# Nanobody design against NifZ

The target is the nitrogen fixation protein NifZ from Gammaproteobacteria.

Target sequence: MDVFNARFPTGSEVRVVRNVRNDGSFSGKEKGDLLIEAGETGIVRSSGYFLQNQVIYEVFFPERNRIIGVRDTEVIDASLEWIPCLFRSLDKAYLTLALKMKGEIIAVKGDIVEVQRVYRDLETGKLDYEIEVAGHLVKLDSRALREIEAEPETAASL

Starting nanobody, numbered sequentially along the chain: QVQLVESGGGSVQAGGSLRLSCAASGRTSNILLMAWFRQAPGKERENVAVILWDTGRTYYAESVKGRFTISRDNAKNTVYLQMNSLKPEDTAVYYCAALEMKLGPVGGLNDFDYWGQGTQVTVSS

Predicted complex (target, then binder):
Amino acid sequence: MDVFNARFPTGSEVRVVRNVRNDGSFSGKEKGDLLIEAGETGIVRSSGYFLQNQVIYEVFFPERNRIIGVRDTEVIDASLEWIPCLFRSLDKAYLTLALKMKGEIIAVKGDIVEVQRVYRDLETGKLDYEIEVAGHLVKLDSRALREIEAEPETAASL
Amino acid sequence: QVQLVESGGGSVQAGGSLRLSCAASGRTSNILLMAWFRQAPGKERENVAVILWDTGRTYYAESVKGRFTISRDNAKNTVYLQMNSLKPEDTAVYYCAALEMKLGPVGGLNDFDYWGQGTQVTVSS
């Protein structure tokens, strides 16, 4: 019997949208250790209520060989396109397009902006970034931002 | 409530093949998936392959992809591990395991619900 209002029945394949770390309840690892990386997929073994009617799934992750509990807000349908989160709050990024507000261009392609917040739609997997431009908060699709000078082969990052 | 019996282990030369079998008996109706694990001396037990009971979807450890194939015979409640192009580092005790579907409290890691007794695979160079 599935939990009332659970999105994912037993046997569903889900993907975690953020890193899951040990809160001390996972035996064999230290508190704070990484258990599952964002983007990894697993199979729902069961669902239940935990703390104030939060839906929690028990998920088997084959690649990690782990069974851990994840919150309903931490998973999406594994069949959705995976869009990795490239930026967190305070990260700098280049705009890939010009922005207009009330007919006025307030930013141009190539401008550097600072990410304020990150939003993911758990039904579609769509990822948006909120930036501040000209005193306004603007929410943009993840494709509107790109990384600044990511060169992992250079010694500058070591 | 579920008993797992492995067979097919043995010794082979590098490059050879073996086929392991795991017969499941008892109350098998609640099995979500079955898996093969292996443990070499001095190492932690590791997952090798997984097969979902209903759909037949499979997952493999990176070290065995392209060489091992997990499969199921629904009529016999038997899971197989076909091991090809064997290497000395595949030497281990191989275990069959089953994970049940459960409804109830969600917690930290639980191990697989049922385990076989293991079968030795030895690959000589």
């Amino acid at each position: 019997m599935d939990v009332f209002n659970a999105r994912f029945p037993t046997g569903s394949e889900v993907r975690v949208v953020r890193n899951v770390r040990n809160d001390g309840s996972f035996s064999g690892k230290e508190k704070g250790d990484l258990l599952i990386e964002a983007g990894e997929t697993g199979i729902v073994r069961s669902s239940g209520y935990f703390l104030q009617n939060q839906v929690i799934y028990e998920v088997f992750f084959p690649e990690r060989n782990r069974i851990i509990g994840v919150r309903d807000t931490e998973v999406i349908d594994a069949s959705l396109e995976w869009i990795p989160c490239l930026f967190r709050s305070l990260d700098k990024a280049y705009l890939t397009l010009a922005l207009k507000m009330k007919g006025e261009i307030i930013a141009v392609k190539g401008d550097i902006v600072e990410v304020q917040r990150v939003y993911r739609d758990l039904e579609t997997g769509k990822l948006d970034y909120e930036i501040e431009v000209a005193g306004h908060l603007v929410k943009l699709d993840s494709r509107a931002l790109r990384e600044i000078e990511a060169e992992p082969e250079t010694a500058a990052s070591l | 409530q579920v008993q797992l019996v492995e067979s097919g282990g043995g010794s082979v030369q590098a490059g050879g093949s073996l086929r392991l079998s795991c017969a499941a008996s008892g109350r098998t109706s609640n099995i979500l998936l079955m898996a093969w694990f292996r443990q070499a001396p001095g190492k932690e037990r590791e997952n090798v392959a997984v097969i979902l009971w209903d759909t037949g979807r499979t997952y493999y450890a990176e070290s065995v992809k392209g060489r091992f194939t997990i499969s199921r015979d629904n009529a016999k409640n038997t899971v197989y591990l076909q091991m090809n192009s064997l290497k000395p580092e595949d030497t281990a005790v191989y275990y069959c395991a089953a994970l049940e579907m459960k409804l109830g409290p969600v917690g930290g890691l639980n191990d697989f619900d049922y385990w076989g007794q293991g079968t030795q695979v030895t690959v000589s160079s």

All structures and effects on binding described here are inferred by computation, and none has been observed in an experiment.

## The surface around NifZ Phe60 and Ile43

The first variant, p.Phe112Tyr, adds a hydroxyl to a ring in the nanobody's CDR3 that rests against NifZ Phe60. It comes out behind the starting design in the prediction. The model gives no reliable placement for it, so the tyrosine's contacts are unknown. A plausible explanation is that the hydroxyl lands in a close, nonpolar setting, where it would give up water without finding a hydrogen-bond partner. The starting design remains the parent.

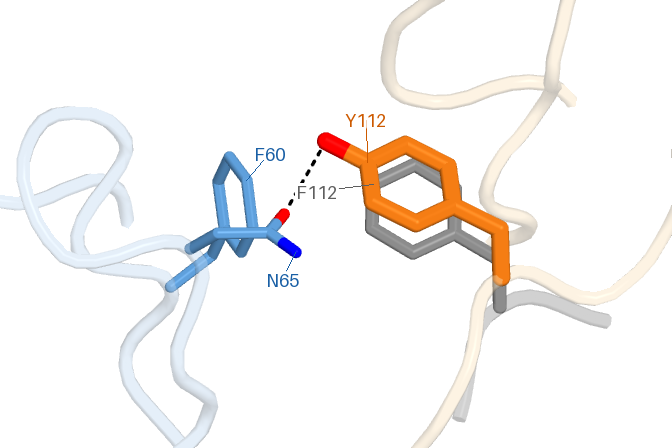
Nanobody p.Phe112Tyr near target Phe60 and Asn65, with the old side chain in gray, the new one in orange and the target's residues in blue. Here and below, any dashes link polar atoms that lie close in one sampled model; the text counts only contacts that most of the models share.

The change p.Leu99Tyr replaces a CDR3 leucine that packs against Arg45, Phe60 and Ile67 of the target. This variant is a far poorer predicted binder than the parent, and its position on NifZ is uncertain. Leucine probably fits the space among these side chains closely, leaving little room for a longer, rigid ring with a polar tip.

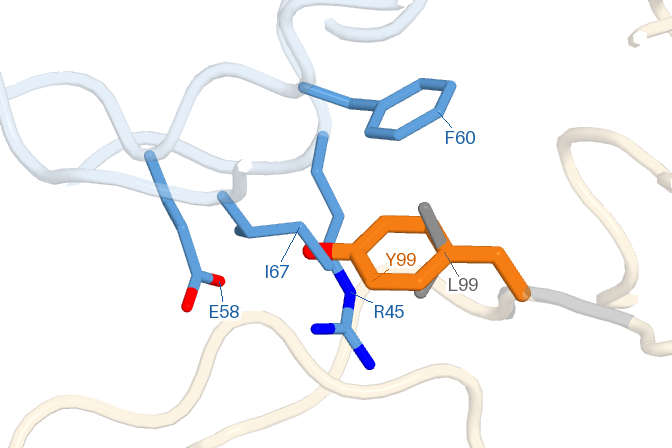
Nanobody p.Leu99Tyr, laid onto the earlier design's pose, with target Arg45, Glu58, Phe60 and Ile67.

In p.Leu52Tyr/p.Gly104Leu, two nanobody residues grow. Leu52 in CDR2 lies against target Ile43, while Gly104 in CDR3 only grazes target Ser47. The prediction puts the pair far behind and finds no convincing arrangement for the complex. Tyrosine may crowd Ile43, or leucine may deny CDR3 a backbone shape that glycine allows. With both changes made together, neither can be singled out.

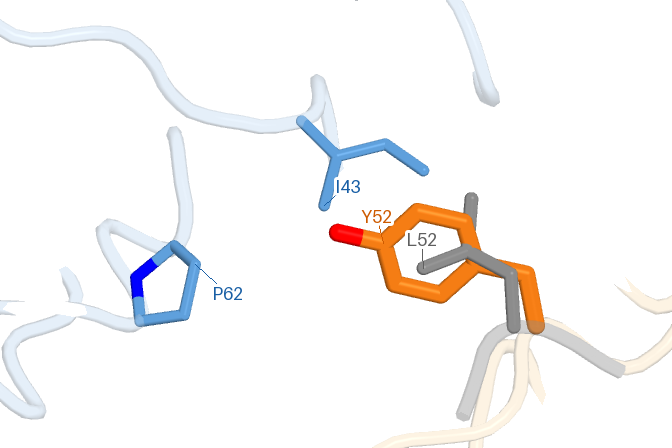
The nanobody's p.Leu52Tyr change, shown with target Ile43 and Pro62.

The variant p.Leu33Met/p.Leu52Gly alters two leucines that share target Ile43 as a partner, with Leu33 of CDR1 also reaching target Phe60. It too falls far behind in the prediction, without a dependable binding geometry. Glycine removes the side chain at position 52, and methionine replaces a branched side chain with a more flexible one, so the nonpolar cover over Ile43 probably suffers. Both a larger and a smaller residue at 52 have now accompanied a large setback, though each time alongside another change.

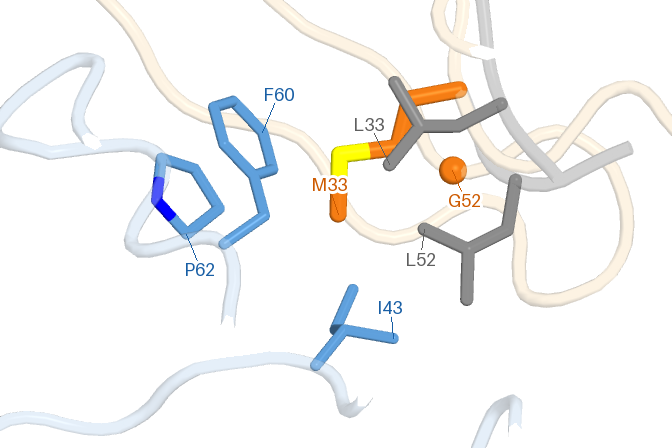
Nanobody p.Leu33Met/p.Leu52Gly beside target Ile43, Phe60 and Pro62.

Next, p.Tyr59Gly removes a CDR2 side chain that hydrogen-bonds to target Glu13 and packs against Glu13, Ile43 and Pro62. The result is a much poorer predicted binder that the model cannot place with confidence. Tyrosine seems well suited to this boundary between nonpolar and charged surface, because its ring covers the former while its hydroxyl serves the carboxylate. Glycine does neither job and may also loosen the nanobody's own strand.

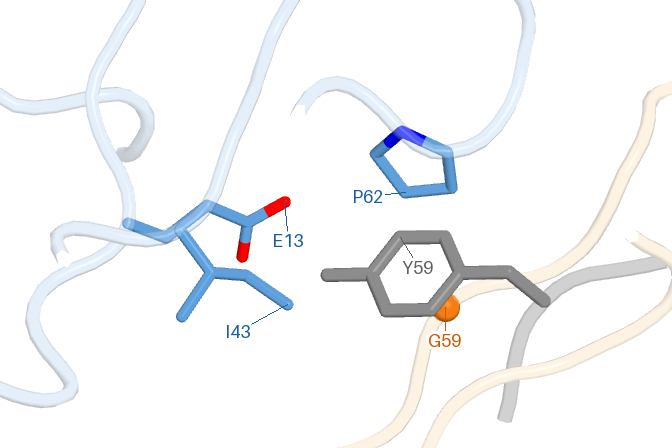
Nanobody p.Tyr59Gly with target Glu13, Ile43 and Pro62.

With p.Leu99Val/p.Asn110Gln, the CDR3 leucine that meets target Arg45, Phe60 and Ile67 is shortened, and the asparagine that hydrogen-bonds to target Glu58 is lengthened. This combination comes out far behind in the prediction, again with no trustworthy pose. Valine may leave a gap where tyrosine was too bulky, which would point to a narrow size preference at position 99. The glutamine could also contribute by shifting the amide away from its partner.

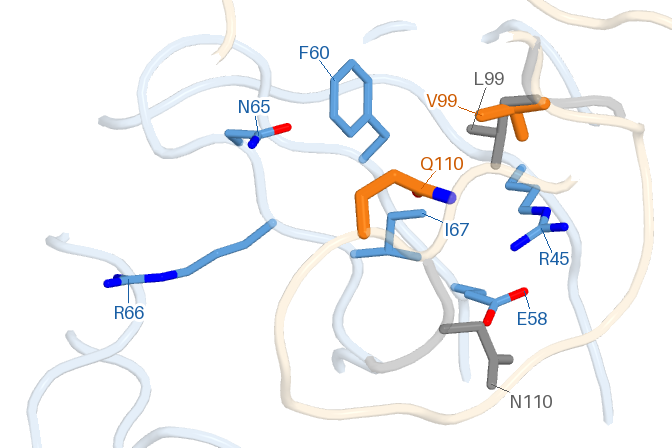
Nanobody p.Leu99Val/p.Asn110Gln, laid onto the earlier design's pose, with target Arg45, Glu58, Phe60, Asn65, Arg66 and Ile67.

## The charges at NifZ Glu13 and Arg45

The change p.Arg57Lys exchanges one basic residue for another in CDR2, where the arginine both packs against target Glu13 and forms a salt bridge with it. The variant draws level with the parent in the prediction. Lysine keeps the salt bridge and loses the packing, which suggests that arginine's broad guanidinium group offers no special advantage here. The parent is kept.

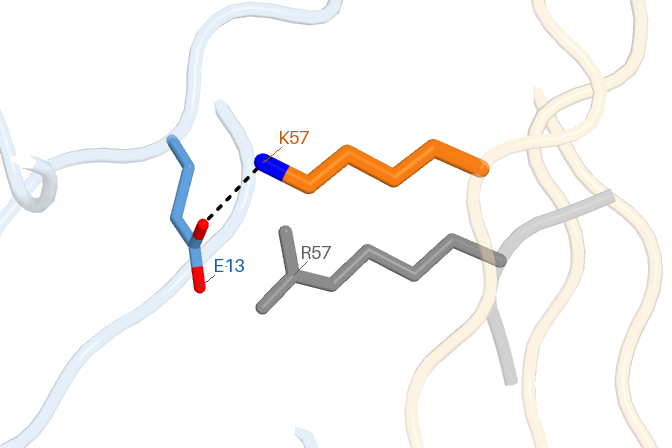
Nanobody p.Arg57Lys next to target Glu13.

The opposite exchange, p.Lys102Arg, falls in CDR3, where the lysine lies against target Arg45 despite their like charges. Predicted binding is essentially unchanged. The arginine stays against Arg45 and adds a salt bridge to target Glu58. That bridge may be too exposed to water to count for much, and the nearby positive charge is still there. The starting design continues as the parent.

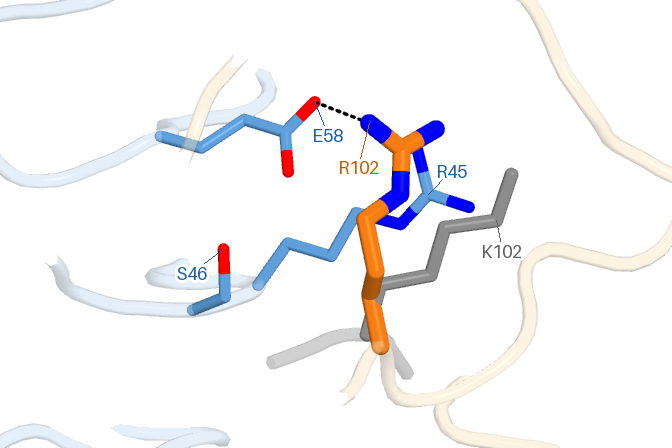
Nanobody p.Lys102Arg among target Arg45, Ser46 and Glu58.

## The edge near NifZ Met1 and Thr10

In p.Met101Lys, a charged side chain replaces a CDR3 methionine that packs on target Thr10. This variant comes out ahead in the prediction and becomes the parent. The lysine lies against target Met1 instead, with no new salt bridge, so the contacts do not readily explain the gain. One possibility is that this position is partly exposed and suits a residue whose carbon chain can touch the target while its charged tip stays in water.

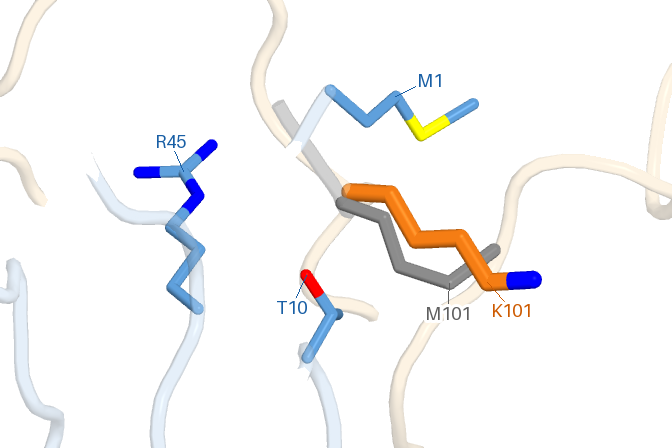
Nanobody p.Met101Lys with target Met1, Thr10 and Arg45.

The variant p.Leu32Pro/p.Leu103Phe/p.Leu109Asn/p.Asp113Met spans CDR1 and CDR3. In the parent, Leu32 packs on target Thr10 and Arg45, Leu103 on Met1, and Leu109 on Phe26 and Ile67, while Asp113 forms a salt bridge with target Arg45. Together the changes give a far poorer predicted binder with no well-defined pose. Methionine cannot replace the aspartate's charge, and proline may distort CDR1, so Arg45 could lose support from both loops. That reading is tentative, since any of the changes could be responsible.

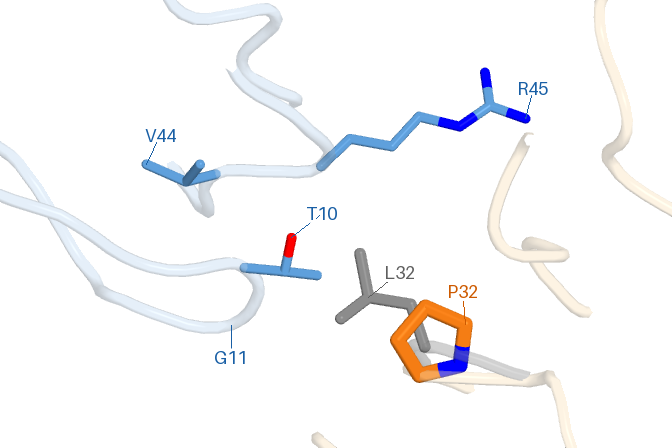
The nanobody's p.Leu32Pro change, laid onto the earlier design's pose, with target Thr10, Gly11, Val44 and Arg45.

The change p.Asn30Ser shortens a CDR1 residue that only brushes target Met1. The prediction rates it about even with the parent. Serine makes no persistent contact with NifZ, and the asparagine's faint touch apparently contributed little. The change is not carried forward.

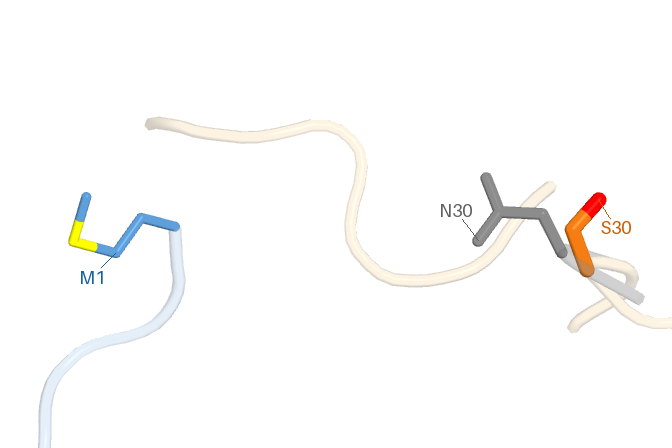
Nanobody p.Asn30Ser near target Met1.

With p.Leu103Tyr, an aromatic ring takes the place of the CDR3 leucine that rests on target Met1. The variant is neither a better nor a poorer predicted binder. Tyrosine also rests on Met1, while elsewhere nanobody Val50 loses contact with target Pro62. The end of the target chain is probably mobile enough to accommodate different side chains without rewarding extra bulk. The parent stays as it is.

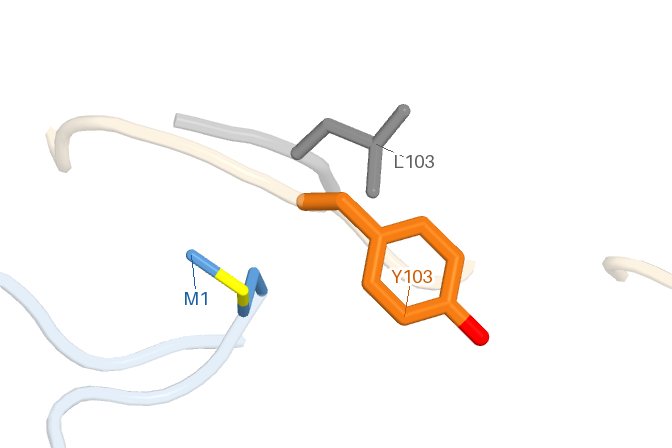
Nanobody p.Leu103Tyr beside target Met1.

The variant p.Leu32Trp enlarges the CDR1 leucine that sits against target Thr10 and Arg45. It lands behind the parent in the prediction. Tryptophan keeps both partners and extends to target Ile43 and Val44, but other nanobody residues lose their hold: Leu33 on Ile43, Val50 on Pro62 and Leu99 on Phe60. The large ring seems to act as a wedge, gaining contacts of its own at the expense of the central packing.

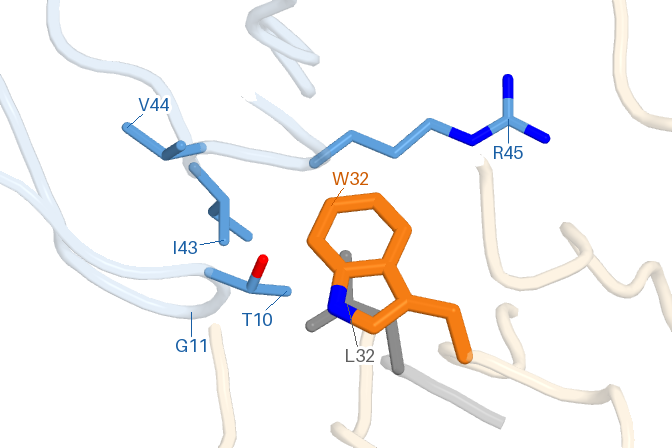
Nanobody p.Leu32Trp with target Thr10, Gly11, Ile43, Val44 and Arg45.

In p.Lys102Arg/p.Leu103Pro, adjacent CDR3 residues change, the lysine that lies against target Arg45 and the leucine that packs on target Met1. The pair makes a better predicted binder, and both changes pass into the new parent. Arg102 again sits by the like-charged Arg45 and bridges to Glu58, while the backbone of Pro103 hydrogen-bonds to that of Met1. Further along the loop, nanobody Pro105 settles onto target Ser46, Ser47 and Gly48, although Leu99 loses target Ile67 and Val106 loses target Ile56.

Proline restricts the backbone and may hold CDR3 in a shape that follows this target strand. The arginine alone made no difference in an earlier parent, which hints at a role for the proline, but proline is never tested alone and the two may act together.

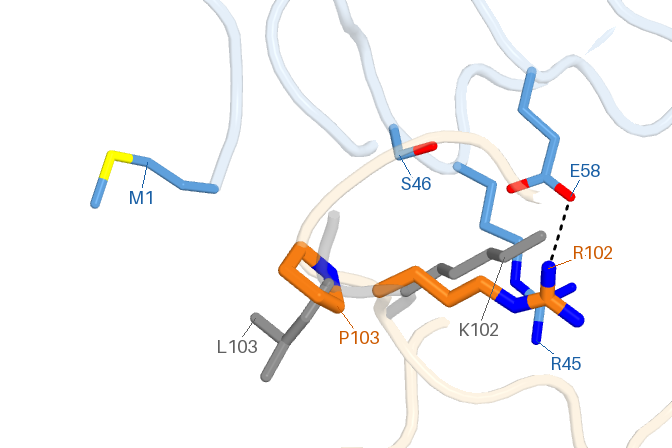
Nanobody p.Lys102Arg/p.Leu103Pro with target Met1, Arg45, Ser46 and Glu58.

## The nonpolar patch and its acidic borders

The variant p.Leu33Val/p.Arg57Ser/p.Val106Ser/p.Leu109Asp touches all three CDRs. In the current parent, Leu33 packs on target Ile43 and Phe60, Arg57 and Val106 make only glancing contact with target Glu13 and Glu58 respectively, and Leu109 has no stable partner on NifZ. The prediction places this variant ahead, and it becomes the parent with all four changes.

Val33 keeps the contacts with Ile43 and Phe60. Ser57 hydrogen-bonds to Glu13, Ser106 does the same with Glu58, and Asp109 just brushes target Ile67. Among the unchanged nanobody residues, Leu32 moves from Thr10 to Ile43, Leu52 gains Glu13, and Leu99 recovers Ile67. Small hydroxyl side chains may satisfy the glutamates while letting the nonpolar surfaces settle together, and aspartate removes an underused hydrophobic group. The benefit cannot be assigned to any one change.

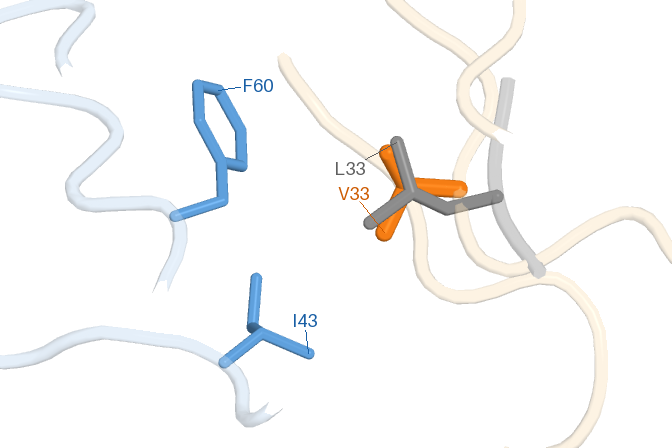
The nanobody's p.Leu33Val change, shown with target Ile43 and Phe60.

The variant p.Asp54Gly/p.Asn110Gln alters a CDR2 aspartate with no lasting target contact and a CDR3 asparagine that now only skims target Ile67. It is a poorer predicted binder than its parent. Gly54 still makes no steady contact, whereas Gln110 hydrogen-bonds to target Arg45 and packs on Glu58 and Ile67. Nanobody Tyr59 also gains target Glu63, and Arg102 forms a backbone hydrogen bond with Arg45.

Against these gains, nanobody Val33 and Leu52 both lose target Ile43, and Ser57 loses its bond to Glu13. The longer glutamine may tilt the nanobody, or glycine may loosen CDR2. Both variants containing Gln110 fall behind, but neither isolates it, and the parent is retained.

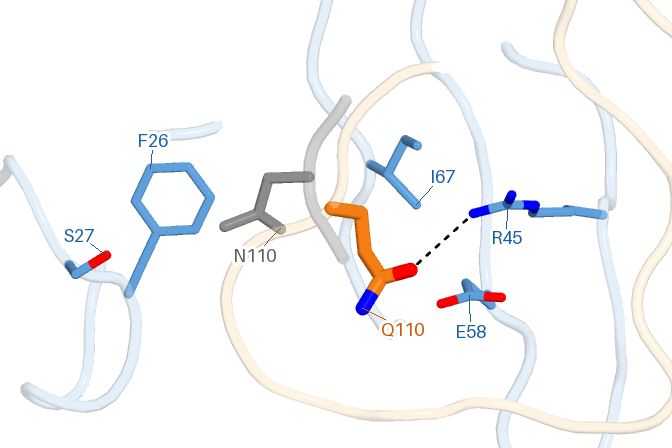
The nanobody's p.Asn110Gln change with target Phe26, Ser27, Arg45, Glu58 and Ile67.

## The whole interface

The best design overall is p.Leu33Val/p.Arg57Ser/p.Met101Lys/p.Lys102Arg/p.Leu103Pro/p.Val106Ser/p.Leu109Asp. It is a far better predicted binder than the starting nanobody, and its interface is modelled with confidence.

Final sequence: QVQLVESGGGSVQAGGSLRLSCAASGRTSNILVMAWFRQAPGKERENVAVILWDTGSTYYAESVKGRFTISRDNAKNTVYLQMNSLKPEDTAVYYCAALEKRPGPSGGDNDFDYWGQGTQVTVSS

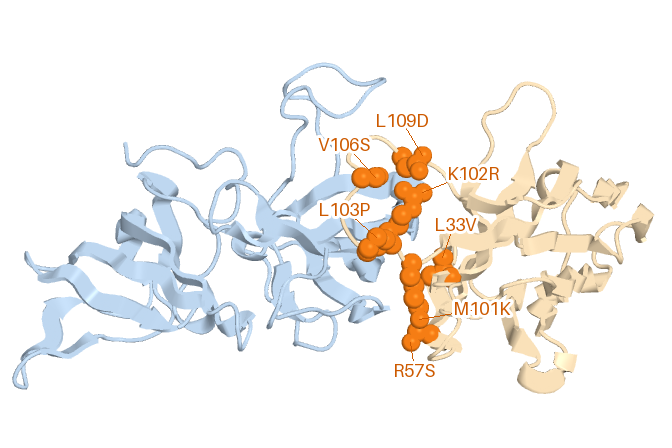
The final complex, with the target in pale blue, the nanobody in pale orange and the side chains that differ from the start as orange spheres.

The predictions favor close nonpolar cover over NifZ Ile43, Phe60 and Ile67. On the nanobody, that means medium-sized aliphatic residues at Leu32, Val33, Val50, Leu52 and Leu99, with a plain aromatic ring at Phe112. Tyr59 joins this patch to target Glu13, and framework Phe37 and Asn47 rest against target Asn65.

Around the patch, the models favor compact hydrogen-bond donors, with Ser57 facing target Glu13 and Ser106 facing target Glu58. Target Arg45 takes a salt bridge from nanobody Asp113 and a hydrogen bond from the backbone of Glu100. CDR3 does well in the predictions with a basic Lys101, which ends up against target Thr10, followed by Arg102, Pro103, Gly104 and Pro105. This stretch makes backbone hydrogen bonds to target Met1 and Ser46 and lies along the strand as far as Gly48.

The predictions disfavor large rings at nanobody positions 32 and 99, a hydroxyl on the ring at 112, and removal of the Tyr59 side chain. Changing Leu52 or Asp113, or putting glutamine at 110, also looks risky, though that evidence comes only from combined changes. Extra contacts are no guarantee of better predicted binding, since variants that gain them while losing packing on NifZ Ile43 come out behind.